Designing a nanobody against a Nitrospirota adaptor protein

The target is an adaptor protein from unclassified Nitrospirota, possibly one domain of it: MPTEITTTGTDTGLDARVIVFNCECHTYQQVIALFCQYIPGMTSSKAFELAWEIDHDGEAVVFAGPLKQAEEIAAKLAGGGLRVAVQ

The starting nanobody, numbered sequentially along its chain, is: QVQLVESGGGLVQAGGSLRLSCAASGYTDSISRVGWYRQAPGKERELVAGIIESEGLIYYADSVKGRFTISRDNAKNTVYLQMNSLKPEDTAVYYCAARDSSRYRYVYWGQGTQVTVSS

The two are predicted to dock like this:
Amino acid sequence: MPTEITTTGTDTGLDARVIVFNCECHTYQQVIALFCQYIPGMTSSKAFELAWEIDHDGEAVVFAGPLKQAEEIAAKLAGGGLRVAVQ
Amino acid sequence: QVQLVESGGGLVQAGGSLRLSCAASGYTDSISRVGWYRQAPGKERELVAGIIESEGLIYYADSVKGRFTISRDNAKNTVYLQMNSLKPEDTAVYYCAARDSSRYRYVYWGQGTQVTVSS
């Protein structure tokens, strides 16, 4: 299945956000590993909290920062099979 | 369909202990990934502890690690939170929540139980 990244962009100069959605397609251990590998400053404890939030609330913001960095992170997470958007 | 009922809250002195229970009733075959949250007045609800049975994972927030223990009794469909060495900052309403794996993105919530820790 093709990897999809949705970018809505903003011209306000505010941080871009990387949002991961629940897809019921990964274990917690897989999601934690992807977050720790590709998101700067990520800890396994925070990655678990995000995975839990995605599982229970349906989505979570996993990174906020410069648009180019957000797009790079989103591409790497999507390459791991996660459903991702940049807003 | 499924009901979660918390119990075991109350007033306790700092340094004391409480054991919270989250009893599930109804059609519980699909209930998993049970977690305890707490919400203090004026604060956002936070995940305190969670259990992922299928992966053998247990999570604790840093603020409670070493003091709180989550466990499950499958025969009683009950998840426990043993809270030791309680501090006034642990004062909150404690909620349990569980995923229903048979329903897309569905979570059951209990009504909450008050824990008050006095100095």

Every structure and every effect on binding described here is inferred by computation, not observed.

We begin with four changes to the binder: glutamine in place of Arg33, proline in place of Gly50, asparagine in place of Arg99 and alanine in place of Tyr104. Together they are expected to reduce affinity. Arg33 in CDR1 and Arg99 in CDR3 both form salt bridges with target Asp55, and Arg99 also pairs with target Glu24. The variant has no reliable placement on the target, plausibly because neutral amides cannot replace those charges. We keep the starting sequence as the working design.

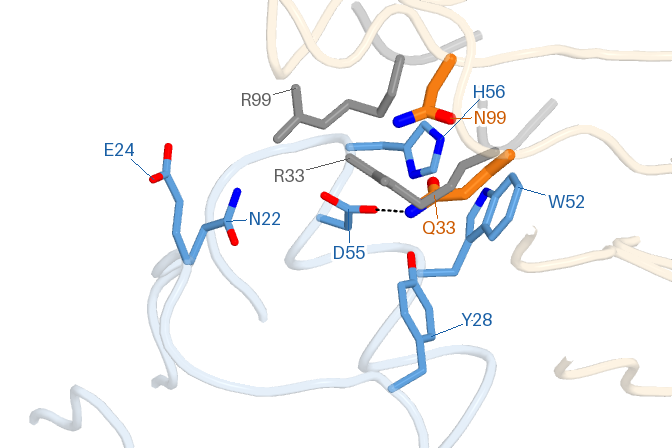
Glutamine at 33 and asparagine at 99 with target Glu24, Asp55 and His56, showing old side chains in gray, new ones in orange and target residues in blue. Dashes in these pictures mark polar contacts in a single prediction; a bond that most other predictions lack is treated as absent in the text.

Now take lysine in place of Gly35, in CDR1. This is expected to reduce affinity sharply. The glycine just grazes target Trp52, and with lysine the complex cannot be modelled with confidence. Glycine has no side chain, so its absence of bulk may be what leaves room for the target's indole ring.

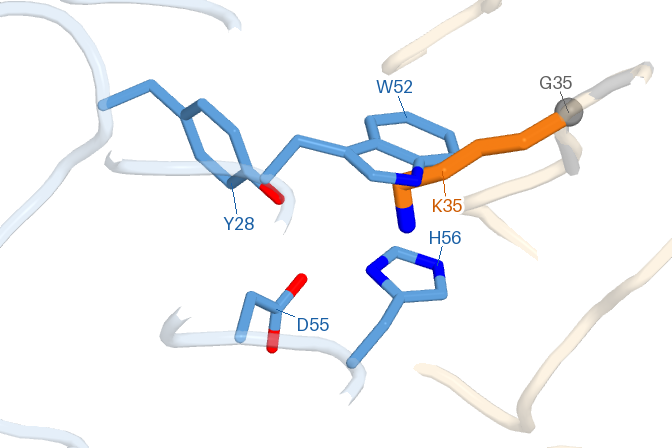
Lysine at 35, overlaid on the earlier pose, with target Tyr28, Trp52, Asp55 and His56.

Next come threonine in place of Ser32, tryptophan in place of Ile51, asparagine in place of Tyr59 and lysine in place of Arg99. The combination is expected to enhance affinity. In CDR2, Tyr59 lay against target Phe48 and hydrogen-bonded to Glu49; the shorter asparagine keeps Phe48 and bonds to Ser45 instead. Lys99 gives up target Glu24 but retains the salt bridge and backbone hydrogen bond with Asp55. Position 32 stays off the target, and 51 remains peripheral. We cannot credit any one change, and all four enter the working design.

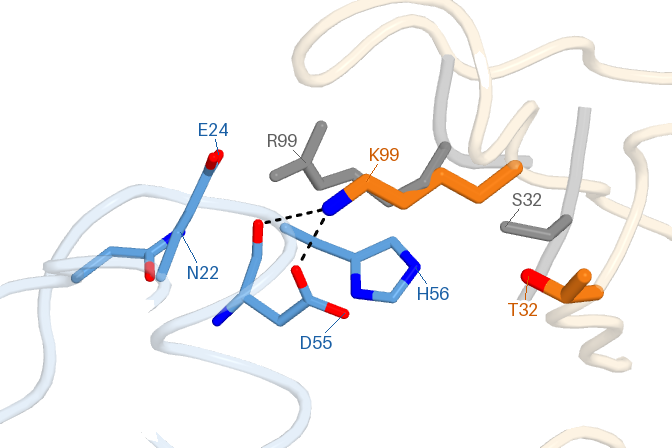
Lysine at 99 and threonine at 32, with target Glu24, Asp55 and His56.

Consider tyrosine in place of Leu57, isoleucine in place of Asn59, serine in place of Tyr104 and asparagine in place of Arg105. Here we expect a large reduction in affinity, and no dependable pose emerges. Leu57 in CDR2 rested against target Tyr28 and Gln29, where an aromatic ring may be too bulky. Isoleucine also lacks the amide that bonded to target Ser45. Either could contribute, and the variant is dropped.

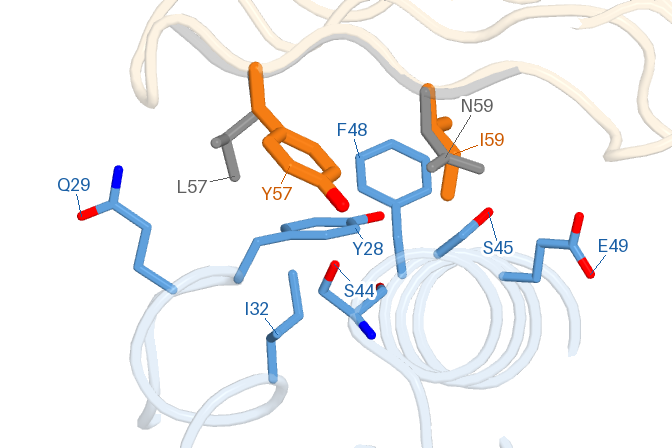
Tyrosine at 57 and isoleucine at 59, overlaid on the earlier pose, with target Tyr28, Gln29, Ser45 and Phe48.

What about aspartate in place of Tyr104 alone? Affinity is expected to stay about the same. This CDR3 tyrosine leaned on target Glu24, while aspartate makes no lasting contact, so the ring's contribution seems modest. The working design keeps its tyrosine.

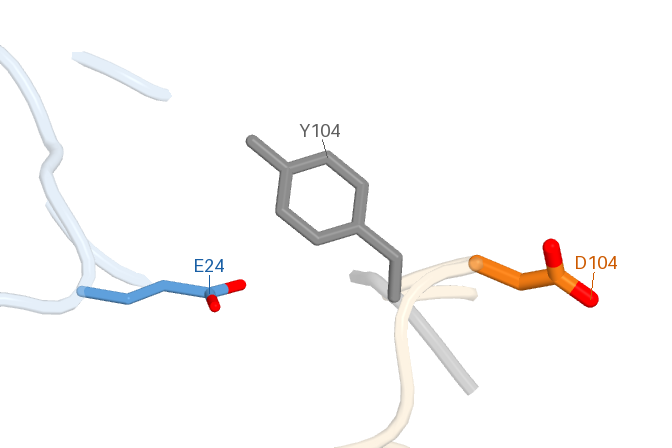
Aspartate at 104 with target Glu24.

In CDR2, we try proline in place of Glu55 and tyrosine in place of Leu57. The pair is expected to reduce affinity greatly. The binder's Glu55 sits against target Thr27 and Tyr28 and hydrogen-bonds to the backbone of Tyr28 and Gln29. Proline has no carboxylate for those bonds and constrains the loop. That may explain why the binding mode becomes uncertain, though the tyrosine could share the blame.

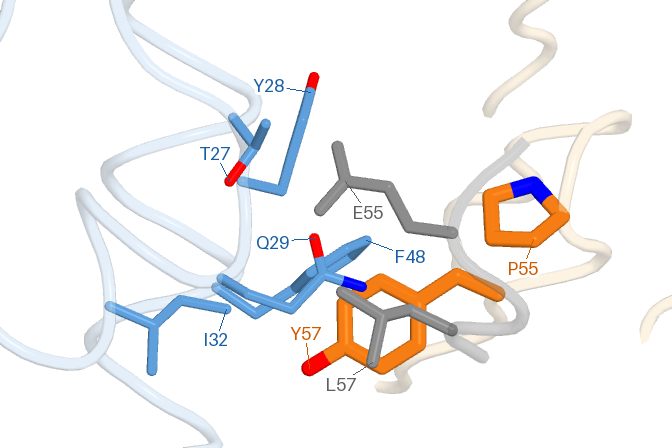
Proline at 55 and tyrosine at 57, with target Thr27, Tyr28, Gln29 and Phe48.

Another variant has tryptophan in place of Val34, phenylalanine in place of Gly35, isoleucine in place of Gly50 and methionine in place of Asn59. Expected affinity falls steeply. The valine and both glycines only skimmed target Trp52, with Gly50 also near Phe48. Enlarging them yields no convincing complex, which suggests crowding, and methionine also forfeits the polar link to target Ser45.

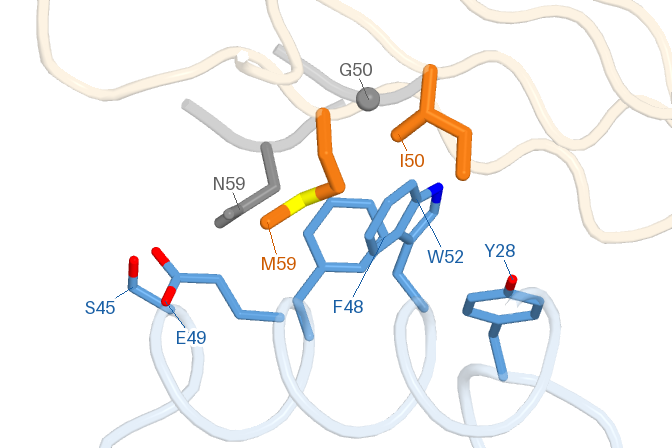
Methionine at 59 and isoleucine at 50, with target Ser45, Phe48 and Trp52.

Then we have tyrosine in place of Glu55, by itself. This single change is expected to reduce affinity severely, and it leaves the pose unresolved. The glutamate meets the target backbone at Tyr28 and Gln29, where a loop leads into a helix. A carboxylate suits the free backbone NH groups typical of such a spot, and a bulky, neutral phenol probably cannot stand in for it.

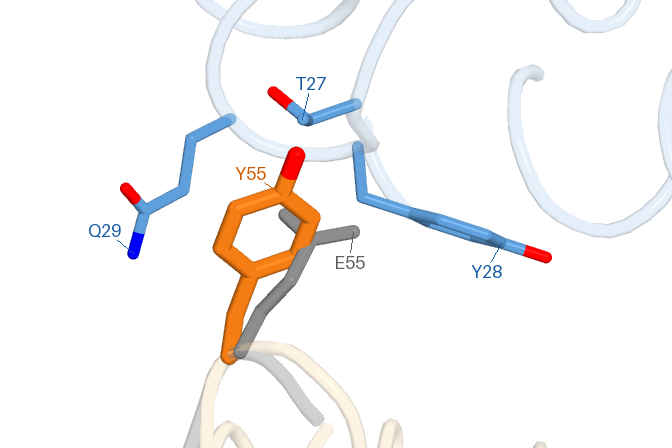
Tyrosine at 55, overlaid on the earlier pose, with target Thr27, Tyr28 and Gln29.

Suppose we combine serine in place of Arg33, tryptophan in place of Gly35, tyrosine in place of Glu55 and tryptophan in place of Asn59. A large loss of affinity is expected, with no credible docking. Tyrosine at 55 was already damaging alone, so we learn little about the rest, although serine removes a salt bridge to target Asp55 and the tryptophans add considerable bulk. The working design stands.

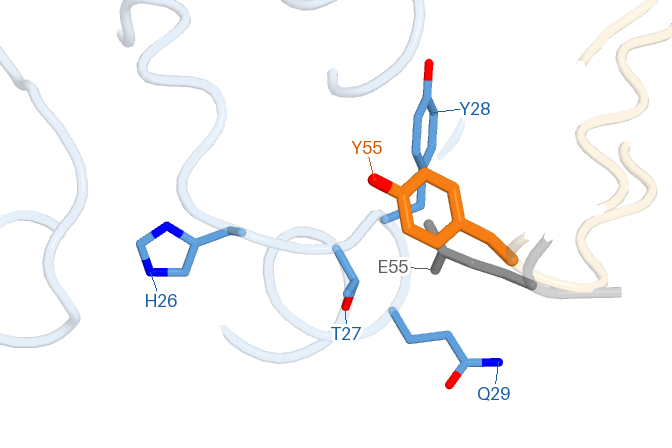
Tyrosine at 55, overlaid on the earlier pose, with target His26, Thr27, Tyr28 and Gln29.

In CDR3, take histidine in place of Lys99 and lysine in place of Arg105. We expect essentially no change in affinity. Histidine stays against target His56 but loses the lysine's bonds to Asp55. Lys105 brushes target Asp55, His56 and their neighbours, where the arginine had no regular contact, and binder Arg33 gains contact with target Trp52. Gains and losses may cancel, so the salt bridge from 99 seems dispensable here. Neither change is kept.

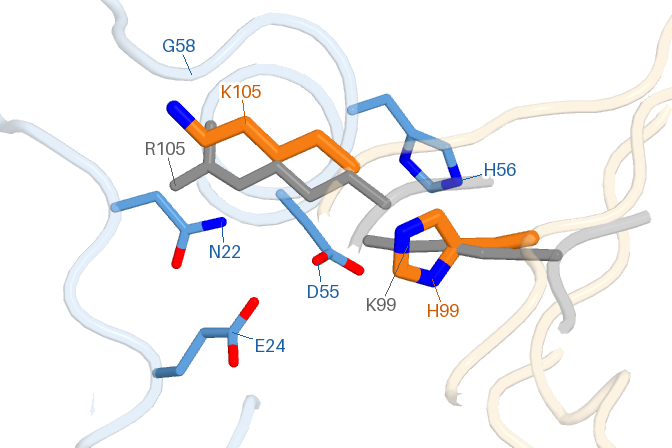
Histidine at 99 and lysine at 105, with target Asn22, Glu24, Asp55, His56 and Gly58.

We turn to leucine in place of Gly35, arginine in place of Gly50, serine in place of Asn59 and tryptophan in place of Tyr104. These are expected to reduce affinity substantially. Both glycines beside target Trp52 acquire side chains, one of them charged, and the binder finds no trustworthy position. Crowding is again a reasonable guess, though altered contacts with target Ser45 and Glu24 may matter too.

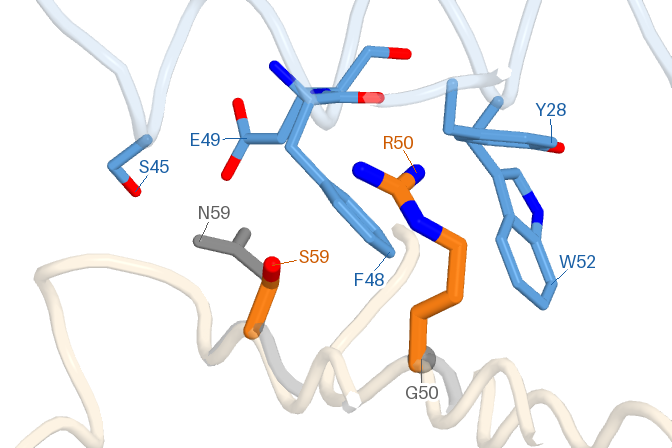
Arginine at 50 and serine at 59, overlaid on the earlier pose, with target Ser45, Phe48, Glu49 and Trp52.

Now consider valine in place of Ile52, in CDR2. This change is expected to enhance affinity. Like isoleucine, valine nestles among target Tyr28, Phe48 and Trp52, but it is one carbon smaller. Meanwhile binder Arg33 comes to lie against target Trp52 and His56, loosening its packing with Asp55 while keeping the salt bridge. Perhaps the smaller side chain lets the surfaces settle together more comfortably. Valine joins the working design.

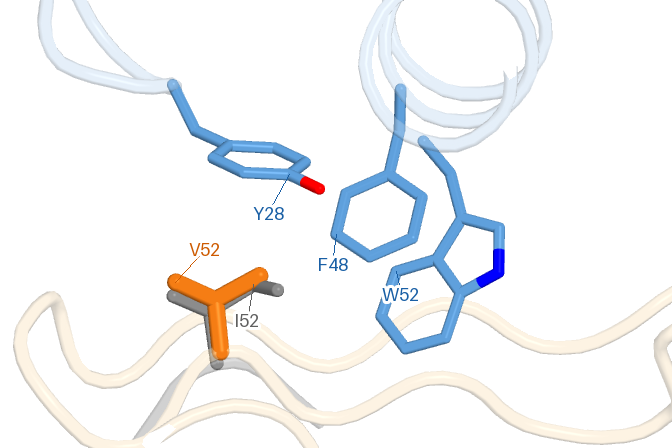
Valine at 52 with target Tyr28, Phe48 and Trp52.

With leucine in place of Gly50 and tyrosine in place of Leu57, affinity is expected to drop markedly. Gly50 bordered target Phe48 and Trp52, and Leu57 met Tyr28 and Gln29; afterwards the arrangement is too uncertain to read. Both changes add bulk against the aromatic patch, which may be too tight for it, but neither is tested alone.

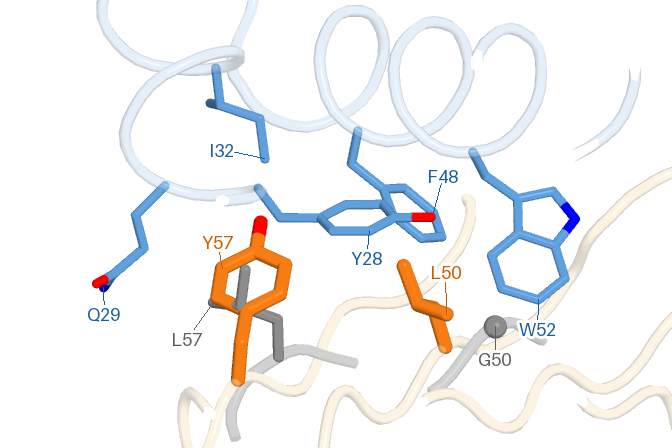
Tyrosine at 57 and leucine at 50, with target Tyr28, Gln29, Phe48 and Trp52.

The next variant carries glycine in place of Ser30, histidine in place of Val34, threonine in place of Ser101 and lysine in place of Tyr106. An enhancement of affinity is expected. Of these CDR1 and CDR3 positions, only 34 reaches the target, glancing off Trp52 both before and after. Elsewhere, binder Arg105 gains a salt bridge to target Glu24, and binder Glu55 loses the bond from its own backbone to target Gln29. The effect may be indirect, through loop shape. All four changes are carried forward.

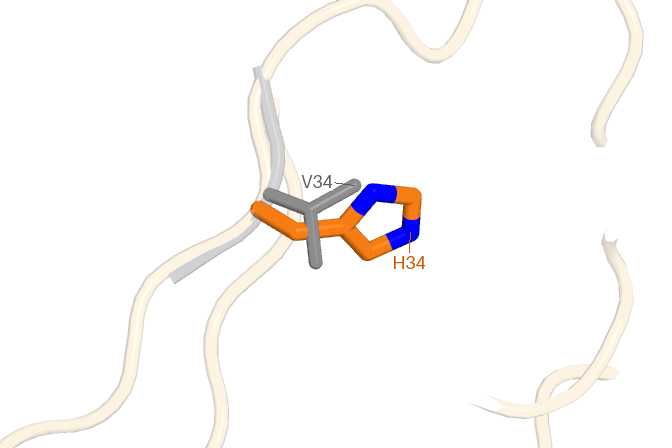
Histidine at 34, with no target residue close enough to be drawn.

Now we try aspartate in place of Gly35, methionine in place of Leu57, glycine in place of Asn59 and leucine in place of Val107. The set is expected to reduce affinity heavily, and no well-defined complex results. Gly59 cannot reproduce the side-chain contacts with target Ser45 and Phe48, and aspartate puts a charge beside target Trp52. Basic, acidic, aliphatic and aromatic residues at 35 have now all accompanied large predicted losses, which points to lack of space.

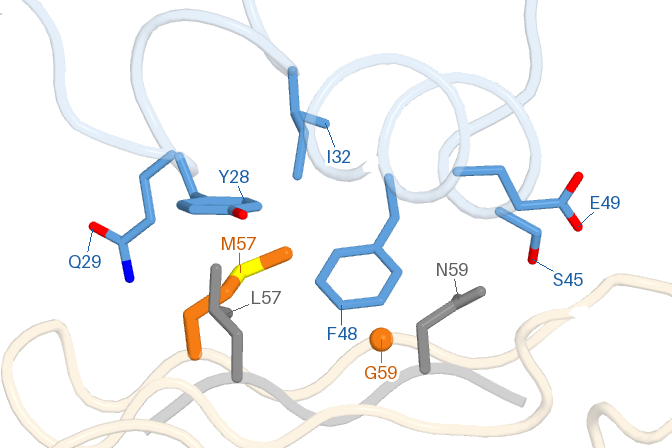
Methionine at 57 and glycine at 59, with target Tyr28, Gln29, Ser45 and Phe48.

Take threonine in place of Glu53 and isoleucine in place of Val107. Together they are expected to enhance affinity. Position 53 in CDR2 has no sustained target contact either way, and 107 in CDR3 still rests on target His56. Isoleucine may cover that ring better, or removing an acid may suit an acidic target; the contacts do not settle it. Both go into the working design.

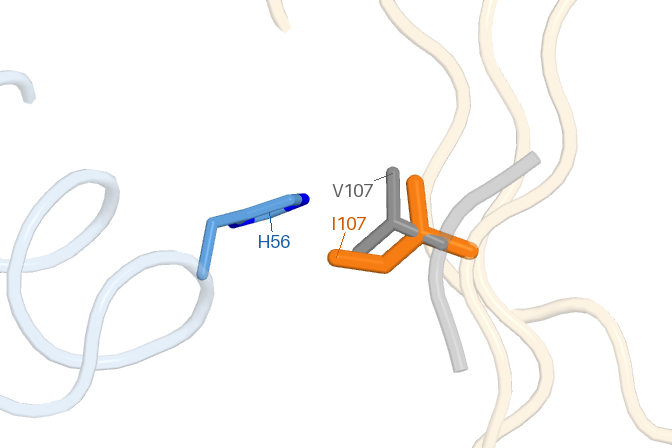
Isoleucine at 107 with target His56.

With lysine in place of Val52 and leucine in place of Glu55, we expect affinity to be much reduced. The valine sat among target Tyr28, Phe48 and Trp52, where a long, charged chain is probably hard to bury. Leucine cannot make the glutamate's hydrogen bonds to the target backbone. The variant lacks a believable pose and is set aside.

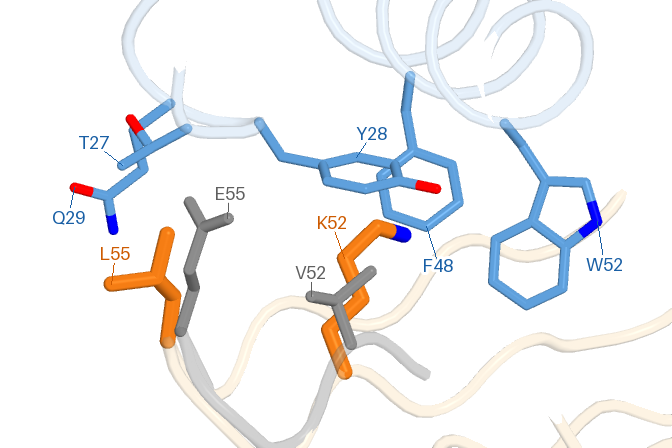
Leucine at 55 and lysine at 52, overlaid on the earlier pose, with target Thr27, Tyr28, Gln29, Phe48 and Trp52.

The best design overall is therefore the one that gained Thr53 and Ile107. It also carries Gly30, Thr32, His34, Trp51, Val52, Asn59, Lys99, Thr101 and Lys106. Its interface is modelled with confidence, and its expected affinity is far above that of the start.

Its sequence is: QVQLVESGGGLVQAGGSLRLSCAASGYTDGITRHGWYRQAPGKERELVAGWVTSEGLINYADSVKGRFTISRDNAKNTVYLQMNSLKPEDTAVYYCAAKDTSRYRKIYWGQGTQVTVSS

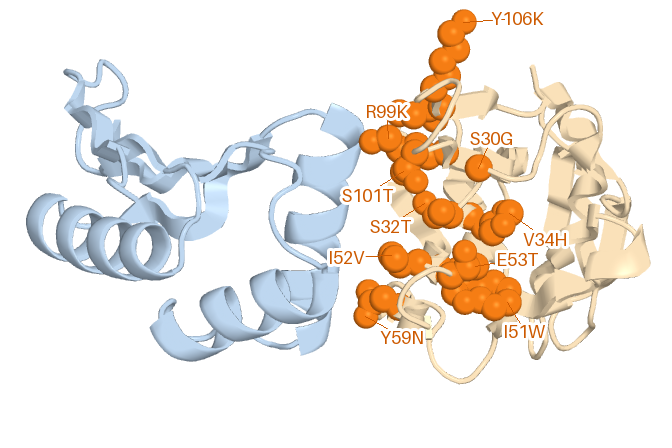
The final complex, with the target in pale blue, the binder in pale orange and side chains that differ from the start as orange spheres.

So what does this target want? The predictions favor compact hydrophobic residues against its helical patch of Tyr28, Phe48 and Trp52: valine at binder position 52, with Leu57 alongside. From the framework, Leu47 lies against target Trp52 and Tyr37 hydrogen-bonds to it. At one edge, binder Glu55 supplies a carboxylate to the backbone of target Tyr28 and Gln29. At another, binder Asn59 and Lys65 offer hydrogen bonds to target Ser45.

The favored design meets the target's acids with positive charges, Arg33 and Lys99 for Asp55 and Arg105 for Glu24, though 99 and 105 show some latitude. A branched hydrophobic residue at binder position 107 covers target His56.

Above all, the predictions argue against adding a side chain at binder Gly35 or giving up binder Glu55. On weaker evidence, drawn from combined changes, they also discourage filling in Gly50, putting a ring at 57, burying a charge at 52 or removing the charge at 33.